The target is the SseB protein N-terminal domain-containing protein from Agreia.

Target sequence: MTDSSASGDPDFDVRLAADPVHNELEQSLLDGIRGEVRQTVFISAFLTTPVFALSRTETSGDAAEGFSPLVLSTVGGAPMLPLFTDLARVPADYLEIAPHTVALTGGRFVASVADEVGIVVNPGHPIGFELSPGALAAIRRDFTESQQG

Starting antibody Fv, numbered sequentially along each chain: VH: DVQLQESGPSLVKPSQTLSLTCSVTGDSFTIWIYSWIRKFPGNRLEYMGYVFYDGDTYYNPSLKSRISITRDTSKNQYYLDLNSVTTEDTATYYCANIGLHYWGQGTLVTVSA VL: DIVLTQSPATLSVTPGNSVSLSCRASQSVSNKLHWYQQKSHESPRLLIKAASTLMSGIPSRFSGSGSGTDFTLSINSVETEDFGMYFCQQSNGGLRTFGGGTKLEIK

All structures and binding outcomes here are computed predictions, not measurements.

## Design 1

Q: What is the predicted effect of heavy T to R at position 30, W to Y at 32 and D to A at 54?

A: Greatly reduced binding, so the starting design remains the baseline. In it, heavy T30 and W32 form backbone hydrogen bonds with target S73 and V71, and heavy D54 forms a salt bridge with target R56. Alanine cannot keep that bridge, but the variant has no reliable pose and no single mutation can be blamed.

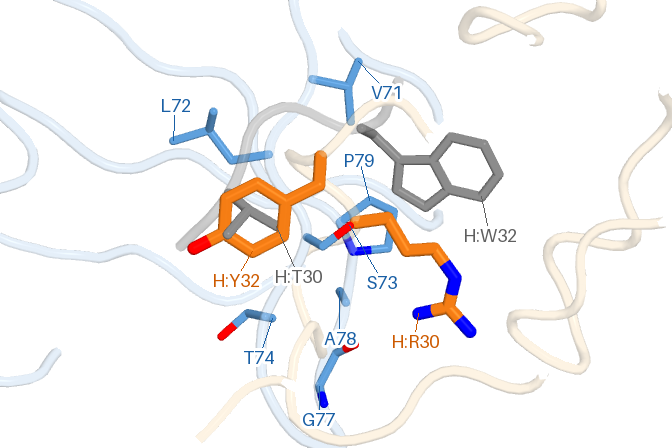
Heavy W to Y at 32 and T to R at 30, overlaid on the earlier pose near target V71 to P79, with old side chains gray, new ones orange and the target blue. Each close-up shows one of several predicted models, with close polar atoms joined by dashes; only those that persist from model to model count as bonds in the text.

## Design 2

Q: How do heavy T to S at position 30 and I to E at 33 change predicted affinity?

A: They probably lower it, and neither is kept. Heavy I33 lies against target I97, a nonpolar neighbor that may suit glutamate poorly. The new pose is too uncertain to confirm this.

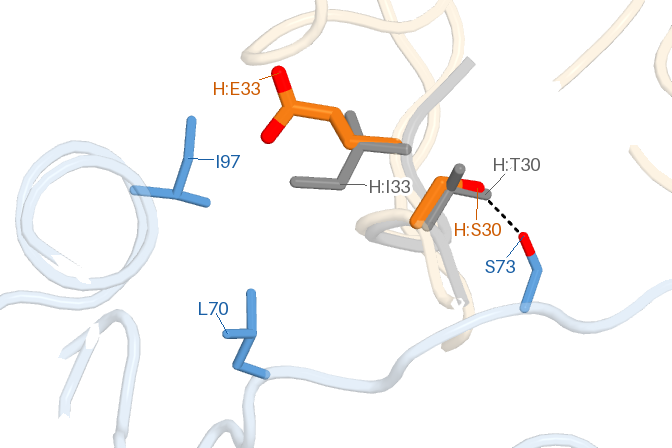
Heavy T to S at 30 and I to E at 33, with target L70, S73 and I97.

## Design 3

Q: Verdict on heavy I to L at position 31 with Y to V at 34?

A: Strongly detrimental in the prediction, so the baseline stands. Heavy I31 nestles among target L70, Y94 and I97, while heavy Y34 hydrogen-bonds to target S73. Leucine branches differently and valine lacks a hydroxyl. Either could matter, but the model cannot place this variant with confidence.

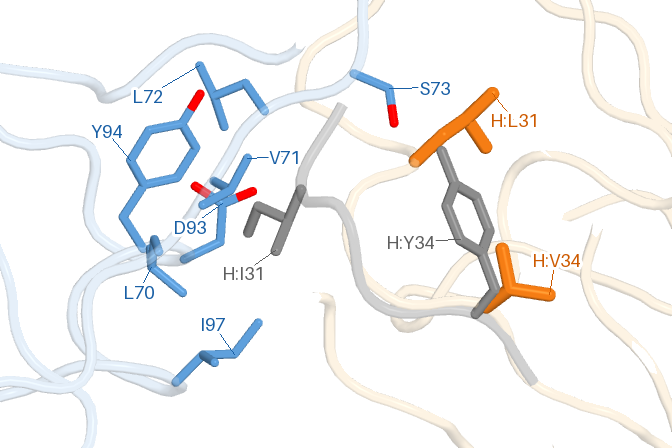
Heavy I to L at 31 and Y to V at 34, overlaid on the earlier pose near target L70, S73, Y94 and I97.

## Design 4

Q: True or false: heavy G to V at position 26, W to F at 32 and G to L at 99 weaken predicted binding.

A: False; it improves greatly, and this becomes the baseline. Heavy V26 trades a backbone hydrogen bond with target V75 for packing against S73 and T74. Heavy F32 loses tryptophan's hydrogen bond to target S73 but adds contact with L72 and P79. Heavy L99, in CDR-H3, reaches target D93 and I97, where glycine had no lasting contact. Added packing plausibly explains the gain, though the credit cannot be divided.

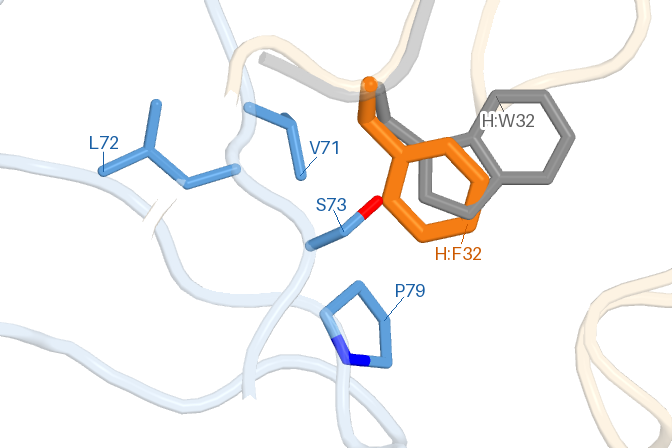
Heavy W to F at 32, with target V71, L72, S73 and P79.

## Design 5

Q: Is the target expected to be bound less tightly after heavy I to N at position 31, D to T at 54 and D to G at 56?

A: Yes, far less tightly, and all three are dropped. Heavy 31 turns polar beside a hydrophobic target patch. CDR-H2 also loses two negative charges near target R56, which heavy D56 pairs with and D54 grazes. Both are plausible costs, but no dependable pose emerges.

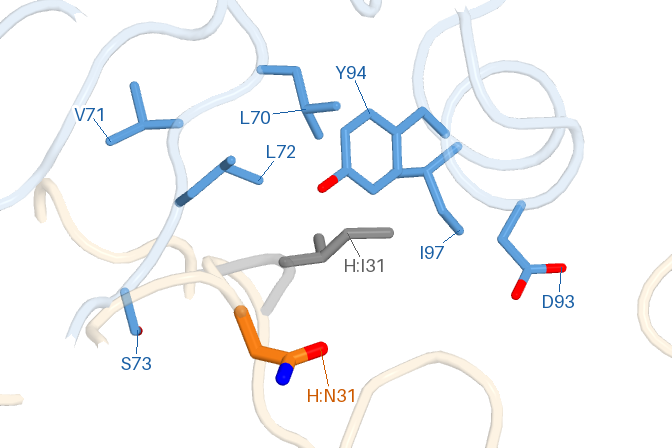
Heavy I to N at 31, overlaid on the earlier pose near target L70, Y94 and I97.

## Design 6

Q: Does heavy F to Y at position 32 enhance predicted binding?

A: Yes, and it joins the baseline. Both residues keep the backbone bond to target V71 and rest against V71, L72, S73 and P79, so the contacts do not explain the gain. The result suggests that tyrosine alone was not the trouble in design 1.

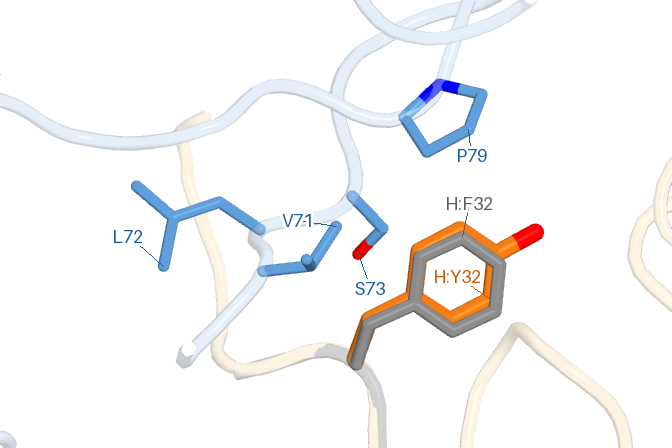
Heavy F to Y at 32, with target V71, L72, S73 and P79.

## Design 7

Q: What binding consequence is computed for heavy V to G at position 26 with S to F at 28?

A: Much weaker binding, so design 6 remains the baseline. Heavy G26 gives up valine's packing on target T74, and heavy F28, like serine, only brushes the target. Heavy F29 also loses target P123. New contacts from heavy Y34 and Y53 apparently fail to compensate.

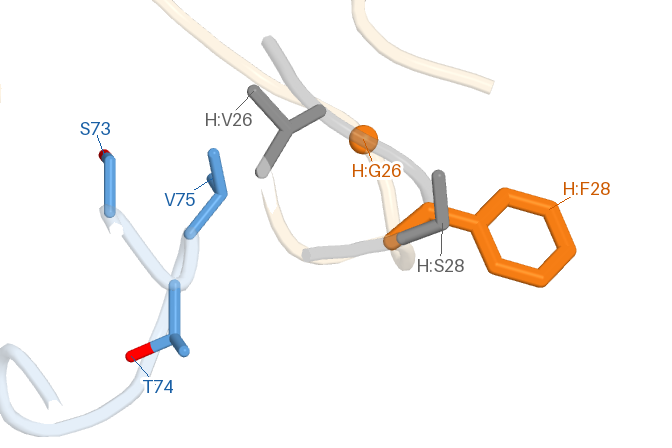
Heavy V to G at 26 and S to F at 28, with target S73, T74 and V75.

## Design 8

Q: How do heavy I to A at position 33 and F to H at 52 change modeled affinity?

A: They probably raise it, and both enter the baseline. Heavy A33 sheds isoleucine's faint contacts, and heavy H52 stays against target R56 but leaves V71. Elsewhere, heavy Y32 gains a hydrogen bond to the target G77 backbone and heavy Y53 gains one to target E116, while heavy Y34 loses its bond to target S73. The smaller side chains may let their neighbors settle better.

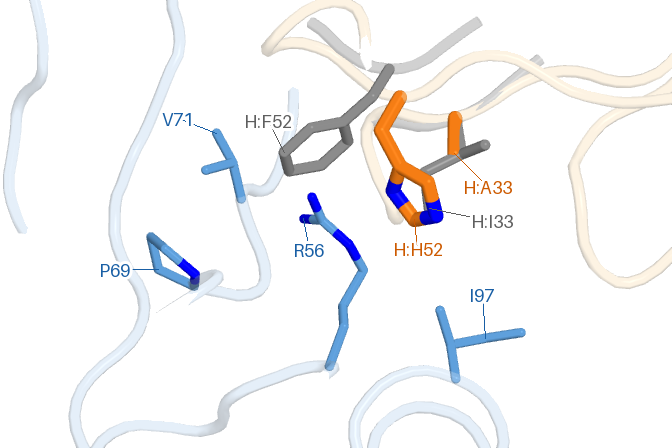
Heavy F to H at 52 and I to A at 33, with target R56, P69, V71 and I97.

## Design 9

Q: Verdict on heavy Y to N at position 32?

A: Predicted to be neutral, so tyrosine stays. Asparagine loses most of the ring's packing and the bond to target G77. It keeps the backbone bond to target V71 and adds a hydrogen bond to S73, which may offset the loss.

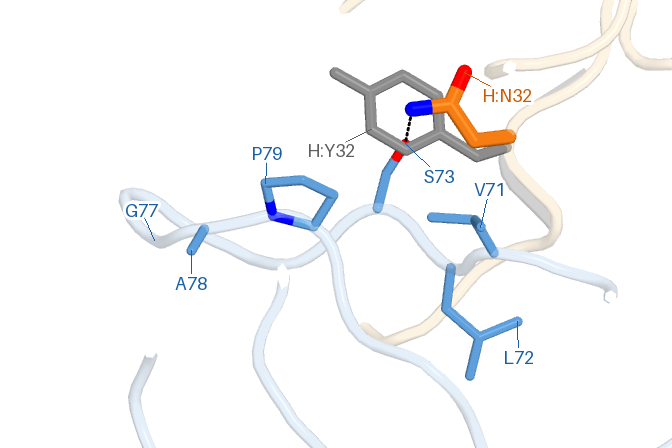
Heavy Y to N at 32, with target V71, L72, S73, G77 and P79.

## Design 10

Q: True or false: with heavy F to L at position 29, the antibody is predicted to bind less well than the baseline.

A: False; it binds about as well, and the baseline is unchanged. Phenylalanine touches target L72, T74, M80, V120, P123 and E130, whereas leucine retains only L72 and T74. The ring's longer reach seems dispensable.

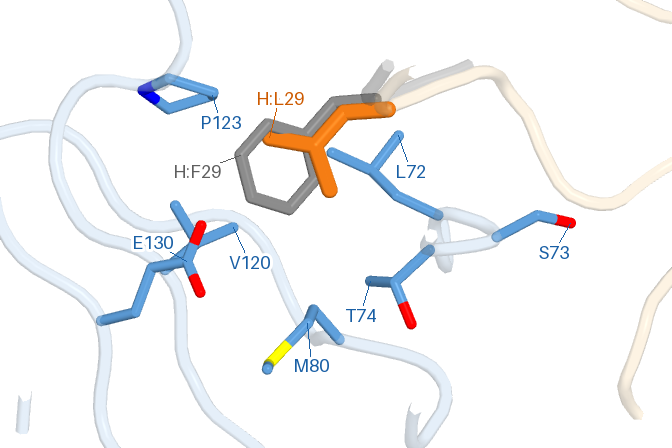
Heavy F to L at 29, with target L72, T74, M80, V120, P123 and E130.

## Design 11

Q: Will the modeled binding be less tight after heavy T to W at position 30, Y to L at 53 and H to R at 101?

A: Yes, and none is kept. Heavy W30 preserves the backbone bond to target S73. Heavy L53 still packs against target V71 and P79 but cannot hydrogen-bond to E116, and heavy R101 loses a marginal contact with target D93. Heavy Y32 also loses its hold on target G77. These losses may together outweigh new polar contacts from heavy Y34 and light K49.

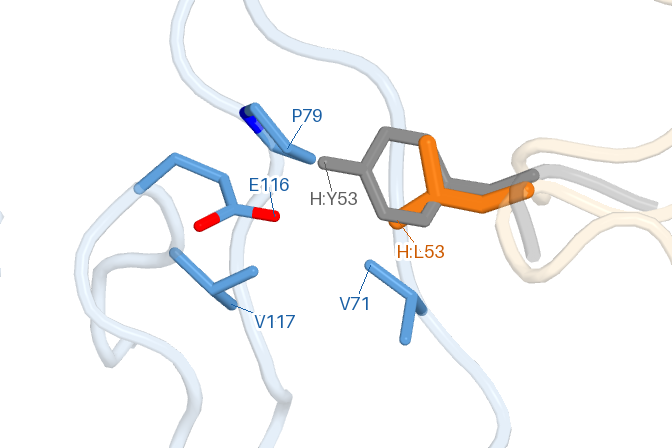
Heavy Y to L at 53, with target V71, P79, E116 and V117.

## Design 12

Q: Does heavy Y to V at position 32 enhance predicted binding?

A: No, it is essentially unaltered, and tyrosine remains. Valine keeps the backbone bond and packs along target V71 to S73, but falls short of G77 and P79. Heavy Y53 loses its bond to target E116, while light K49 gains a salt bridge to target E96, perhaps evening the balance.

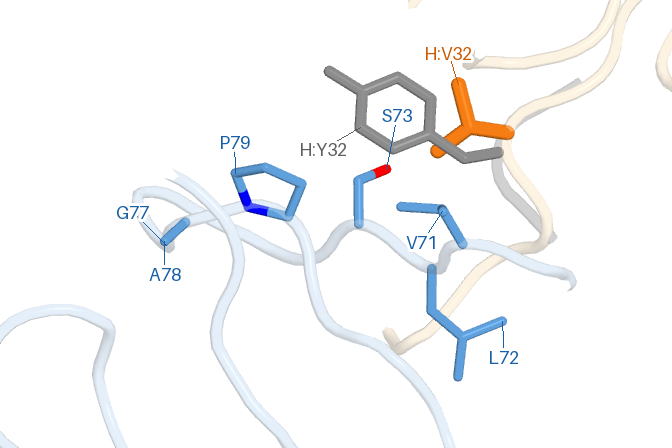
Heavy Y to V at 32, with target V71, L72, S73, G77 and P79.

## Design 13

Q: What does heavy T in place of Y at position 32 do to predicted binding?

A: It leaves it about the same, so the baseline holds. Threonine replaces the ring's packing with hydrogen bonds to target V71 and S73. The backbone bond to V71 again survives, suggesting that it is this position's constant role.

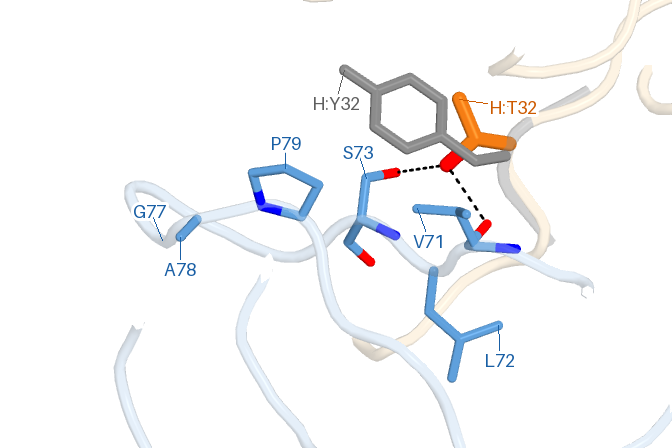
Heavy Y to T at 32, with target V71, L72, S73, G77 and P79.

## Design 14

Q: How does heavy Y to W at position 34 change computed affinity?

A: It probably leaves it unchanged, and is not adopted. Either ring only skims target S73. Heavy Y32 loses contact with target G77 and P79, apparently at little cost.

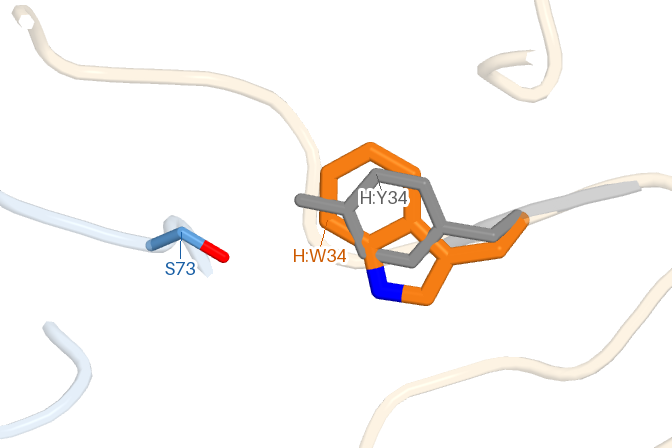
Heavy Y to W at 34, with target S73.

## What the target wants

Design 8 is the best overall, with a confident model and far better predicted binding than the start. It carries heavy V26, Y32, A33, H52 and L99.

Final sequence: VH: DVQLQESGPSLVKPSQTLSLTCSVTVDSFTIYAYSWIRKFPGNRLEYMGYVHYDGDTYYNPSLKSRISITRDTSKNQYYLDLNSVTTEDTATYYCANILLHYWGQGTLVTVSA VL: DIVLTQSPATLSVTPGNSVSLSCRASQSVSNKLHWYQQKSHESPRLLIKAASTLMSGIPSRFSGSGSGTDFTLSINSVETEDFGMYFCQQSNGGLRTFGGGTKLEIK

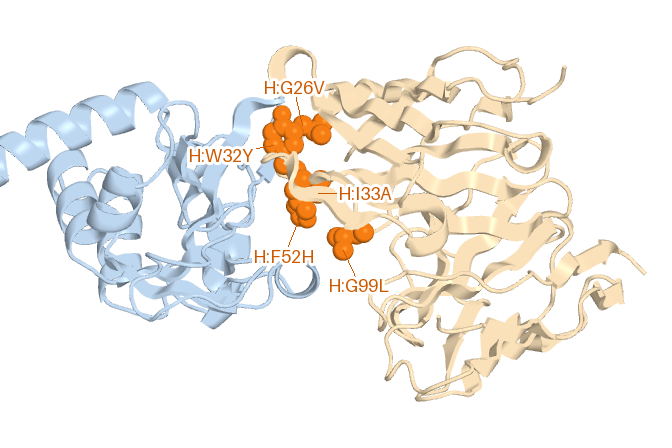
The final complex, with the target pale blue, the antibody pale orange and the mutated side chains as orange spheres.

The predictions favor a CDR-H1 that pairs with target V71 and S73 through the backbone of heavy 32 and 30. Tyrosine beats phenylalanine at heavy 32, though asparagine, valine and threonine roughly match it in the final background. Heavy 29 accepts phenylalanine or leucine, and heavy 34 tyrosine or tryptophan.

Nonpolar packing is favored around this core: heavy V26 against target S73 and T74, heavy I31 among target L70, Y94 and I97, and heavy I98 and L99 against target I97. Smaller residues at heavy 33 and 52 help as a pair. On the polar side, heavy D54 and D56 pair with target R56, heavy Y53 with target E116, and light K49 with target D93.

The predictions discourage replacing heavy T30, I31 or Y53, removing the CDR-H2 aspartates, putting glutamate at heavy 33, or returning heavy 26 to glycine. Each was tried only alongside other mutations, so these warnings are tentative.